The target was a deazaflavin-dependent nitroreductase from Actinomycetes.

Its sequence: MTTDSLKSRFLQLGRHRAVARAIRATVPLDKAVTRLSGGRVHLVPEALLPQITLTTVGRRSGVARAVPLLYVHDGEDFVVIASNFGQEKHPAWSYNLEANPDAEVLLGTRRIPVHAQRMSEADRKRLWPSITAMWPAYDDYIDWAGDRTIKLYRLTPR

The starting minibinder: QSAEEILASLSDEDLRKFIIMFIMYLFENPDANDILADDSDDDGEEDEKFQKILDKFVHMQFA

Here is the predicted structure of the unmutated complex.
Amino acid sequence: MTTDSLKSRFLQLGRHRAVARAIRATVPLDKAVTRLSGGRVHLVPEALLPQITLTTVGRRSGVARAVPLLYVHDGEDFVVIASNFGQEKHPAWSYNLEANPDAEVLLGTRRIPVHAQRMSEADRKRLWPSITAMWPAYDDYIDWAGDRTIKLYRLTPR
Amino acid sequence: QSAEEILASLSDEDLRKFIIMFIMYLFENPDANDILADDSDDDGEEDEKFQKILDKFVHMQFA
């Protein structure tokens, strides 16, 4: 069994609702350890999945709010997916970006100020193959989200 | 001393060990299995239930 075969099996496990729920339950721990280590420590090894920590301004509180996210590249920009693990509600960070598009990406230990823009359906169609190649469960999240359109956001370094 | 202050004092290696121990604790403890956060239409406030479980576990390990 090769390393690529093991990674493929790992990625397919994410396509189960029970696994998605378990992963979601670990998000607060991921947030805590990433913050406490300045980005040096994560729950999931960076070699397995491309990840950043996105810090948005809370639309109600004005307080900085961090969330761990998978991403893909589009040129020099980061692209993040507002899937919320296929839940029916949009994730809080999506609403925060709509209210204040100035945000910060933590990539490893590098802090990168970014400006967010919601991506078009054309951009979504163009990027979706790379998104599902990275994390196949996004196809399942669409099905699980029902009528909710899963948004994509472009994060441009500034 | 808060749980976050205790965890902040750990080396990266010890923090990685803590992650393993805490994940094992979550799967073995029925109260811990009920830690889910809904951040979809709010500004992403911390999960109070998670903080209680984290505080309990950290103080058990480092008391």
């Amino acid at each position: 069994m090769t390393t690529d075969s093991l990674k493929s099996r790992f990625l397919q496990l994410g396509r189960h609702r029970a696994v998605a729920r378990a992963i979601r339950a670990t998000v607060p721990l991921d947030k805590a350890v990433t913050r406490l280590s300045g980005g040096r420590v994560h729950l999931v090894p960076e070699a397995l999945l491309p990840q950043i920590t996105l810090t948005t301004v809370g639309r109600r509180s004005g307080v900085a709010r961090a969330v761990p996210l998978l991403y893909v590249h589009d040129g020099e920009d980061f692209v993040v997916i507002a899937s919320n693990f296929g839940q029916e509600k949009h994730p809080a960070w999506s609403y925060n970006l709509e209210a204040n598009p100035d945000a910060e990406v933590l990539l490893g230990t590098r802090r990168i100020p970014v400006h967010a823009q919601r991506m078009s359906e054309a951009d979504r169609k163009r990027l979706w193959p790379s998104i599902t190649a990275m994390w196949p469960a996004y196809d399942d999240y669409i099905d699980w989200a029902g009528d909710r359109t899963i948004k994509l956001y472009r994060l441009t370094p500034r | 001393q808060s749980a976050e202050e205790i965890l902040a004092s750990l080396s990266d290696e010890d923090l990685r060990k803590f992650i393993i121990m805490f994940i094992m604790y979550l799967f073995e403890n029925p109260d811990a299995n009920d830690i889910l956060a809904d951040d979809s239409d709010d500004d992403g406030e911390e999960d109070e239930k998670f903080q209680k479980i984290l505080d309990k576990f950290v103080h058990m390990q480092f008391a």

Every structure and binding outcome here came from computation, and none was measured.

In the first round, binder asparagine 33 went to alanine, and this variant was predicted to bind far more avidly than the starting design. Asn33, in helix 3, had no lasting contact with the target, and Ala33 only grazed target Ala25. But the binder shifted: its Phe18 and Ile19 came to rest against target Leu29, its Ile23 left that leucine, and its Asp34 formed a salt bridge with target Arg21. A small, helix-friendly side chain may have let helix 3 settle more comfortably. This variant became the baseline.

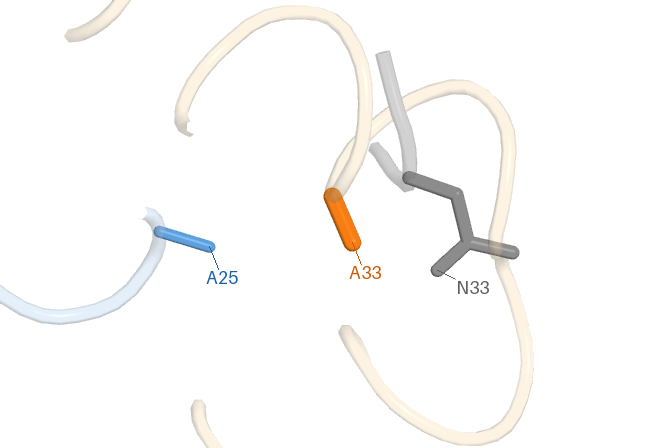
Binder asparagine 33 to alanine beside target Ala25, with the old side chain in gray, the new one in orange and the target residue in blue. Throughout, dashed lines are the polar contacts of just the one model drawn; some don't hold up in repeat predictions, and the text doesn't count them.

With alanine 37 to glycine, in round two, the binder underperformed the baseline in the prediction. Ala37, also in helix 3, had nestled against target Arg21 and Ala25 while its backbone hydrogen-bonded to target Arg24. Glycine kept only the hydrogen bond, and binder Asp43 lost its salt bridge to target Arg65. The methyl group probably both filled a small space and steadied the helix. Ala37 stayed.

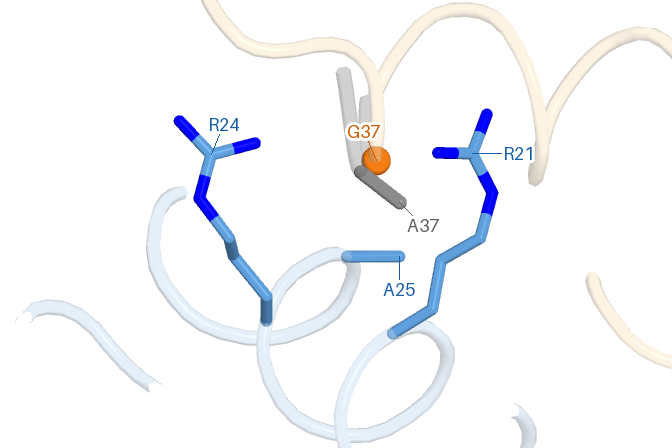
Binder alanine 37 to glycine, with target Arg21, Arg24 and Ala25.

Round three introduced glutamate 4 to proline, and binding was predicted to weaken. Glu4, in the binder's first helix, had formed a salt bridge with target Arg35, whereas proline made no persistent contact. Losing the charge pair was a likely cause, though proline can also distort a helix. The mutation was dropped.

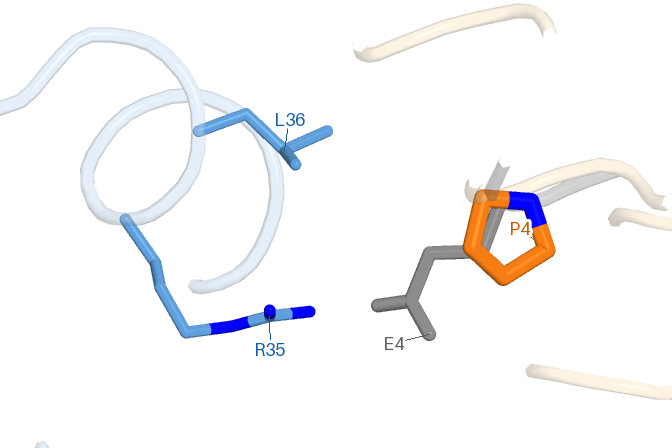
Binder glutamate 4 to proline, with target Arg35 and Leu36.

For round four, aspartate 12 to proline together with alanine 37 to glycine, the computed verdict was a large setback. Binder Asp12, in helix 2, had lain against target Arg40 and Val41 and paired its charge with that arginine. The variant could not be placed reliably on the target, so there were no new contacts to read. Gly37 alone had cost less, suggesting that the proline added harm through the lost charge or a strained backbone. Neither mutation was kept.

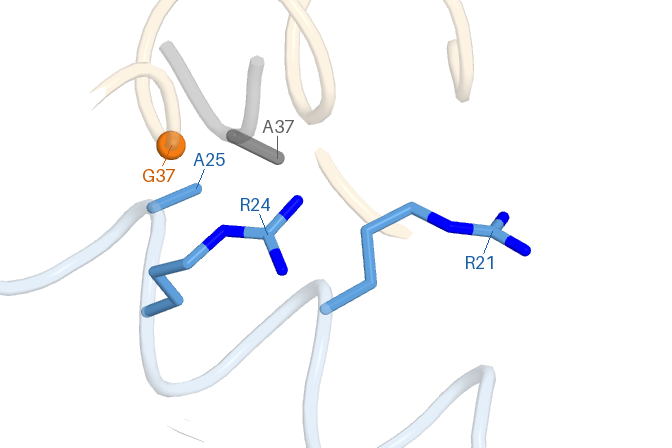
Binder alanine 37 to glycine, shown among target Arg21, Arg24 and Ala25.

When the binder underwent leucine 15 to serine and aspartate 41 to glycine in round five, its complex was expected to form less readily. Leu15, in helix 2, had covered target Val33 and Val41; the small, polar serine reached only the latter. In the binder's loop, Asp41 had made a salt bridge with target Lys89, and glycine held on to nothing. Either loss could have accounted for the decline, and the baseline stood.

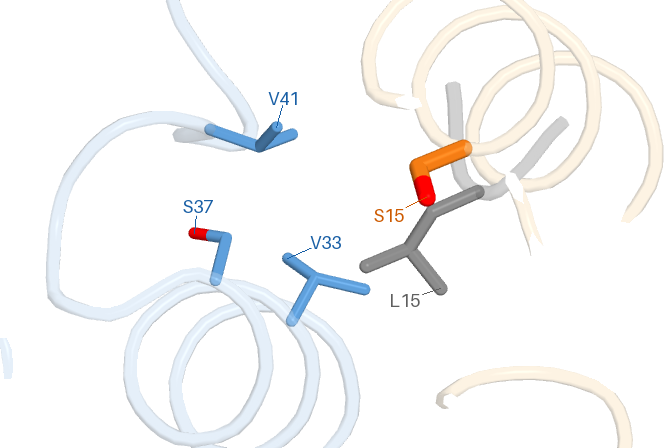
Binder leucine 15 to serine, with target Val33, Ser37 and Val41.

Round six combined aspartate 34 to glycine with glycine 44 to aspartate, and the pair appeared favorable to predicted binding. Binder position 34, in helix 3, gave up its salt bridge with target Arg21, while position 44, in helix 4, went from no stable contact to a salt bridge with target Arg65. Binder Asp39 gained hydrogen bonds to target Asn84, Gln87 and Glu88, although the links from binder Ala37 to target Arg24 and from binder Asp41 to target Lys89 lost their hydrogen bond and salt bridge, respectively. The new acid was a plausible contributor, but neither mutation was tested alone. Both entered the baseline.

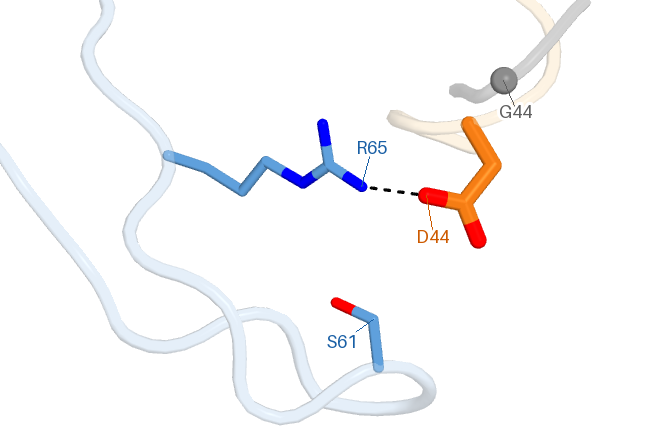
Binder glycine 44 to aspartate, with target Ser61 and Arg65.

The binder of round seven, with alanine 37 to aspartate and serine 40 to tyrosine, was predicted to bind far less avidly than the baseline. Asp37 gained a salt bridge with target Arg21 but no longer sat against target Arg24 and Ala25. In the loop, binder Ser40 had lightly brushed target Asn84 and Lys89 through Pro91, whereas tyrosine just reached target Arg24. Binder Asp38 also lost its own bridge to target Arg21, so the new charge pair may only have replaced an old one. The variant was set aside.

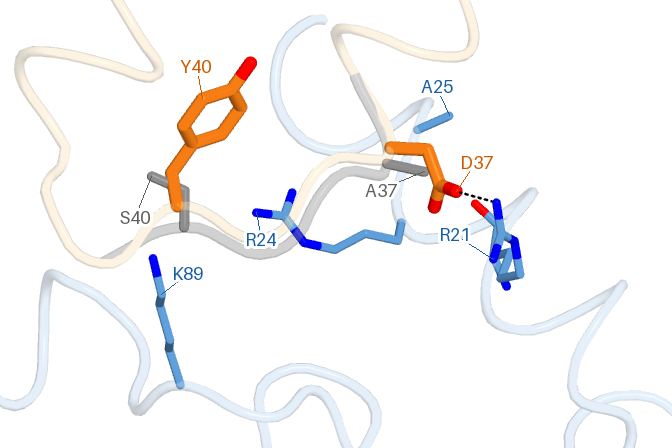
Binder alanine 37 to aspartate and serine 40 to tyrosine, with target Arg21, Arg24, Ala25 and Lys89.

With alanine 37 to tryptophan and aspartate 44 to tyrosine in round eight, the modelled binder fell far short of the baseline. Trp37 still met target Arg21 and Ala25, but Tyr44 traded the salt bridge with target Arg65 for a glancing touch. Farther away, binder Phe18 and Ile19 came off target Leu29. The bulky tryptophan might have pried the surfaces apart, though the lost charge could have mattered as much. Both mutations were discarded.

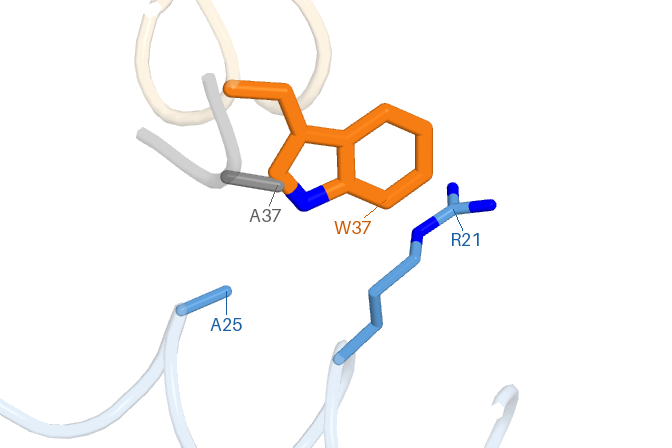
Binder alanine 37 to tryptophan near target Arg21 and Ala25, with the old binder laid onto the new pose.

Round nine brought leucine 7 to alanine and aspartate 41 to alanine, and binding was predicted to weaken sharply. In helix 1, binder Leu7 had leaned on target Leu36, which alanine could scarcely reach. Binder Asp41 had rested against target Lys89 and Tyr95, with a backbone hydrogen bond to target Arg59, and alanine retained none of this. Trimming both side chains apparently loosened separate parts of the interface at once. The baseline was unchanged.

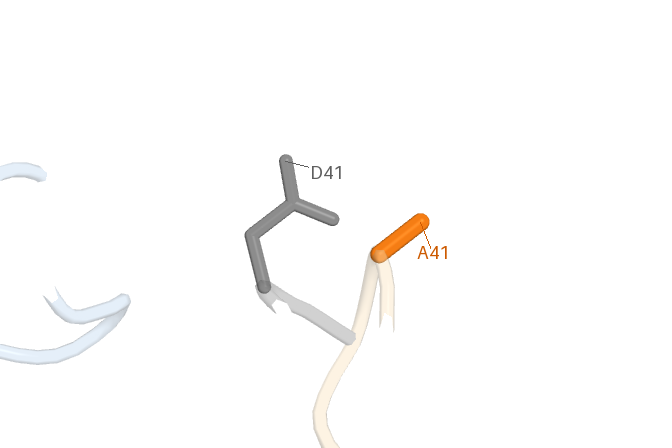
Binder aspartate 41 to alanine, with the old binder laid onto the new pose and no target residue close enough to draw.

In round ten, aspartate 47 to glutamine came out as a neutral change in the prediction. Asp47, in binder helix 4, had formed a salt bridge with target Arg65, and glutamine stayed against that arginine without the charge. Meanwhile binder Leu36 picked up target Pro28, and binder Asp44 hydrogen-bonded to target Ser61. Either the bridge mattered little or these gains offset it. The baseline kept Asp47.

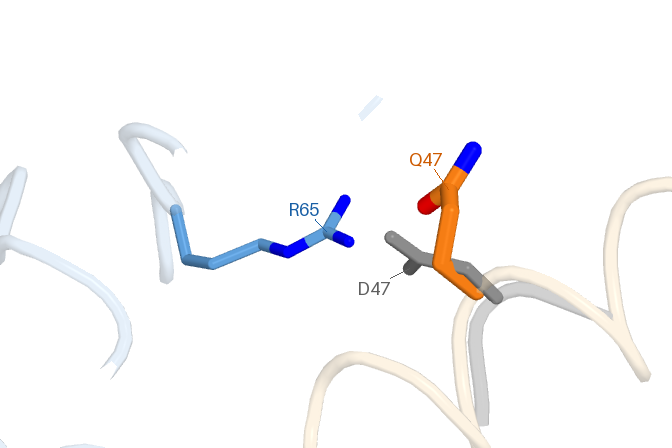
Binder aspartate 47 to glutamine, with target Arg65.

After arginine 16 to tyrosine and aspartate 39 to glycine, in round eleven, the complex was expected to form about as readily as before. In helix 2, Tyr16 preserved the contact with target Val41 but not the hydrogen bond to the backbone of target Arg40. In the loop, Gly39 kept a backbone hydrogen bond to target Gln87 and lost those to target Asn84, Glu88 and Lys89. Binder Ala37 gained a backbone bond to target Gln87, yet the contacts did not really explain why so much could be spared. Neither mutation was carried forward.

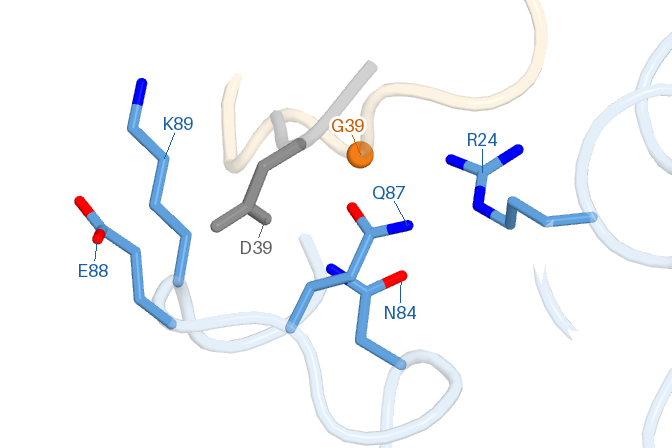
Binder aspartate 39 to glycine, with target Arg24, Asn84, Gln87, Glu88 and Lys89.

Round twelve placed isoleucine 19 to alanine and aspartate 47 to glutamate in the baseline, and together they seemed to favor computed binding. Ile19, in helix 2, had pressed against target Leu29, Val33 and Leu43, which alanine only skimmed. Binder Ile23 now engaged both of those leucines, while binder Phe18 left target Leu29. The longer Glu47 stayed alongside target Arg65 and formed a salt bridge with target Lys31, which binder Glu46 relinquished. Hydrophobic repacking, the acid's extra reach, or both may have helped. This became the new baseline.

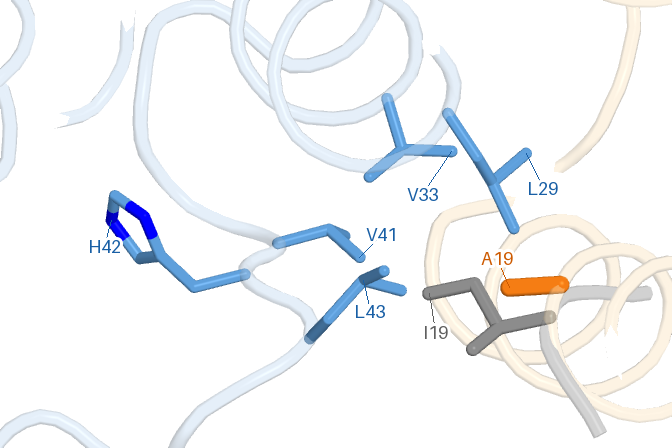
Binder isoleucine 19 to alanine, with target Leu29, Val33, Val41, His42 and Leu43.

In round thirteen, the binder with alanine 37 to glutamine and aspartate 41 to alanine was predicted to bind far less avidly. Gln37 remained against target Arg21 and Ala25, hydrogen-bonding to that arginine's backbone in place of the earlier bond to target Arg24. Ala41 lost the aspartate's hold on target Arg59, Lys89 and Tyr95, and binder Asp38 lost its bridge to target Arg21. Both variants containing Ala41 had now fallen steeply, which cast suspicion on it without isolating it. The baseline held.

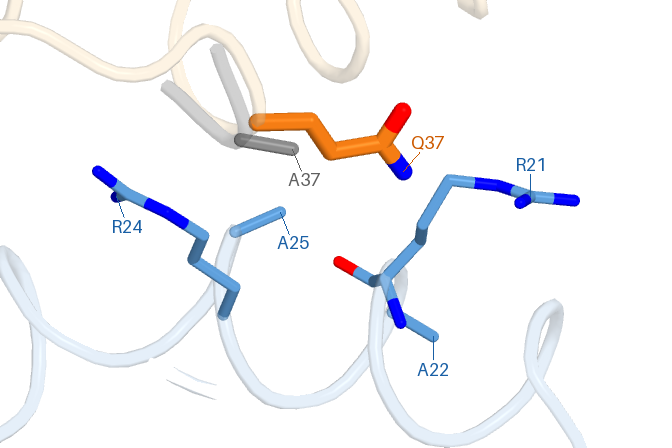
Binder alanine 37 to glutamine, with target Arg21, Ala22, Arg24 and Ala25.

With aspartate 38 to tyrosine and phenylalanine 50 to valine, round fourteen's binder greatly underperformed the baseline in the prediction. In the loop, Tyr38 gave up the salt bridge with target Arg21. In helix 4, the ring of Phe50 had spanned target Pro28, Leu29 and Ala32, and valine reached only the proline. Binder Phe18 and Ala19 closed in on target Leu29, but perhaps could not replace a broad aromatic surface. Neither mutation was retained.

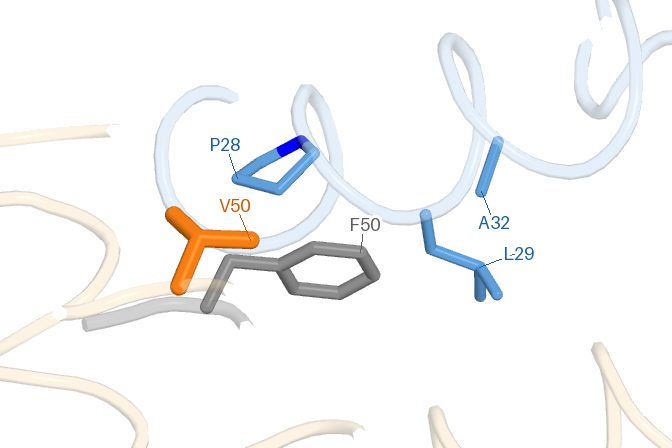
Binder phenylalanine 50 to valine, with target Pro28, Leu29 and Ala32.

Round fifteen introduced alanine 33 to lysine, and predicted binding weakened greatly. The faint contact with target Ala25 vanished, binder Ala37 came away from target Arg21 and Ala25, and binder Asp39 lost its hydrogen bond to target Asn84. Since both asparagine and lysine fared much worse than alanine here, small size was probably what counted. A positive charge near the target's arginines may have added to the cost. Ala33 stayed.

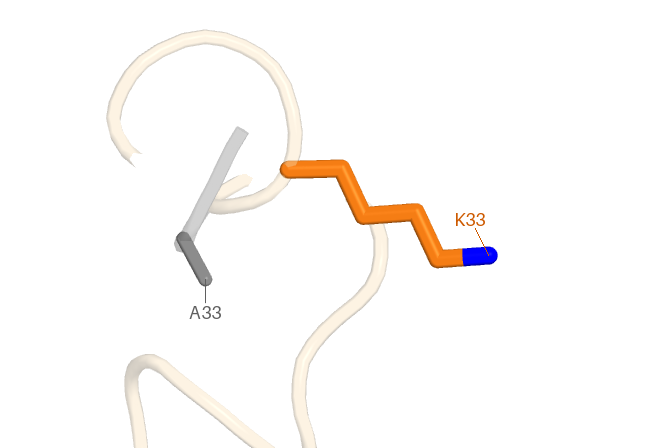
Binder alanine 33 to lysine, with the old binder overlaid on the new pose and no target residue near enough to show.

For round sixteen, aspartate 38 to alanine with glutamine 51 to methionine, the computed result was neutral. Ala38 lost the salt bridge with target Arg21, and Met51, in helix 4, lost a marginal contact with target Arg35. That bridge therefore looked dispensable, pointing to Val50 or the bulk of Tyr38 as the likelier trouble in round fourteen. The baseline remained as it was.

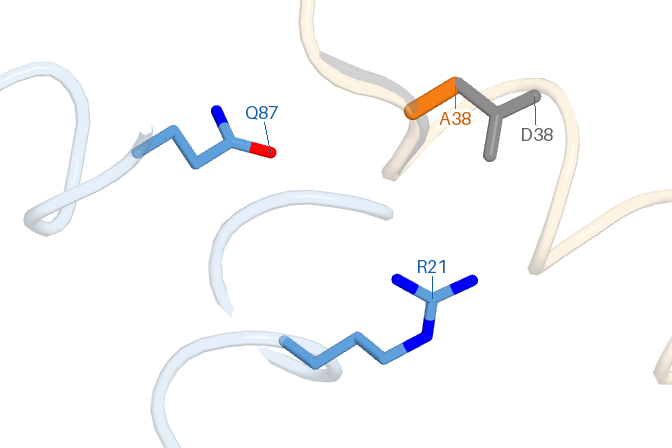
Binder aspartate 38 to alanine, with target Arg21 and Gln87.

When aspartate 41 went to asparagine in round seventeen, the complex was expected to form less readily. Asn41 kept the backbone hydrogen bond to target Arg59 and still lay against target Lys89 and Tyr95, so the contacts offered no explanation. Asparagine has nearly the shape of aspartate without its charge, which suggested that attraction to this basic patch mattered even without a direct salt bridge. That reading also fitted the declines of the glycine and alanine variants. Asp41 was kept.

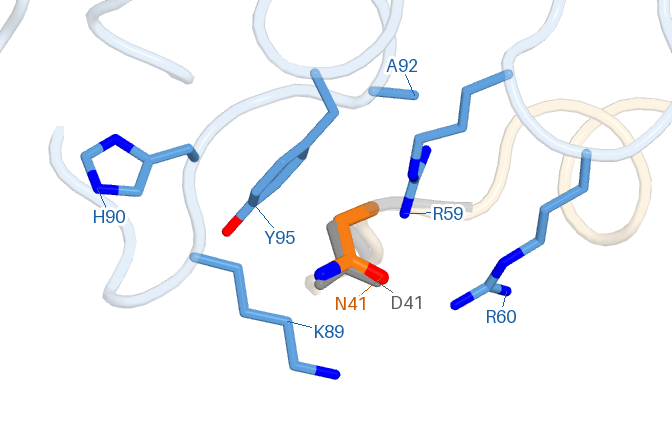
Binder aspartate 41 to asparagine, with target Arg59, Arg60, Lys89, His90, Ala92 and Tyr95.

Round eighteen paired aspartate 39 to histidine with glutamate 47 to tyrosine, which appeared unfavorable to predicted binding. Neither new residue maintained a contact, so the hydrogen bonds from binder position 39 and the salt bridge to target Lys31 disappeared. Binder Asp41 also let go of target Arg59 and Tyr95. Uncharged replacements at binder positions 39 and 47 had been tolerated in separate rounds, so the cause may have been the bulky rings or the loss of both acids together. The pair was dropped.

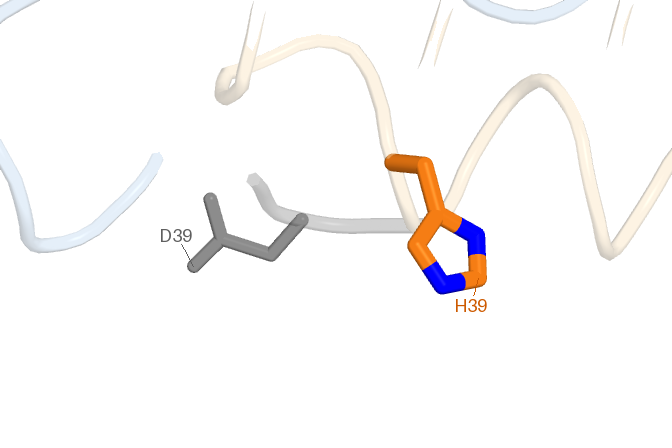
Binder aspartate 39 to histidine, with the old binder laid onto the new pose and no target residue within drawing range.

The best design overall was the one from round twelve, with a confidently modelled interface and far better predicted binding than the start. It carried isoleucine 19 to alanine, asparagine 33 to alanine, aspartate 34 to glycine, glycine 44 to aspartate and aspartate 47 to glutamate.

Its sequence: QSAEEILASLSDEDLRKFAIMFIMYLFENPDAAGILADDSDDDDEEEEKFQKILDKFVHMQFA

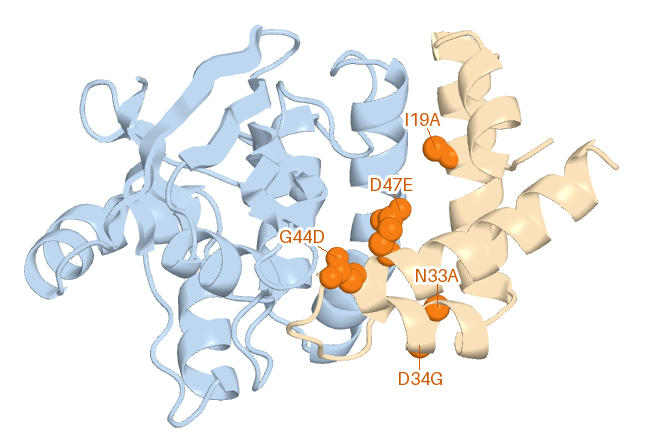
The whole final complex, with the target in pale blue, the binder in pale orange and the side chains that differ from the start as orange spheres.

So what did this target want from a binder? The predictions favored hydrophobic cover for target Pro28, Leu29, Ala32, Val33, Leu36, Val41 and Leu43, supplied by binder Leu7, Leu15, Phe22, Ile23 and Phe50, with alanine sufficient at position 19. Where helix 3 passed target Ala25, they favored alanine at binder positions 33 and 37. Every variant that replaced either alanine ranked lower, although at 37 only glycine was tested alone.

Around that core, the predictions favored acids facing the target's basic residues: binder Glu4 toward target Arg35, binder Asp12 toward target Arg40, binder Asp41 near target Arg59 and Lys89, and binder Asp44 and Glu47 toward target Arg65 and Lys31. Single mutations supported Glu4 and Asp41 most directly, while binder Asp38 and Asp39 seemed replaceable by small residues. The things to avoid, by these predictions, were proline at binder positions 4 and 12, shorter side chains at 7, 15 and 50, a neutral residue at 41, and bulky rings in the acidic stretch from 38 to 47.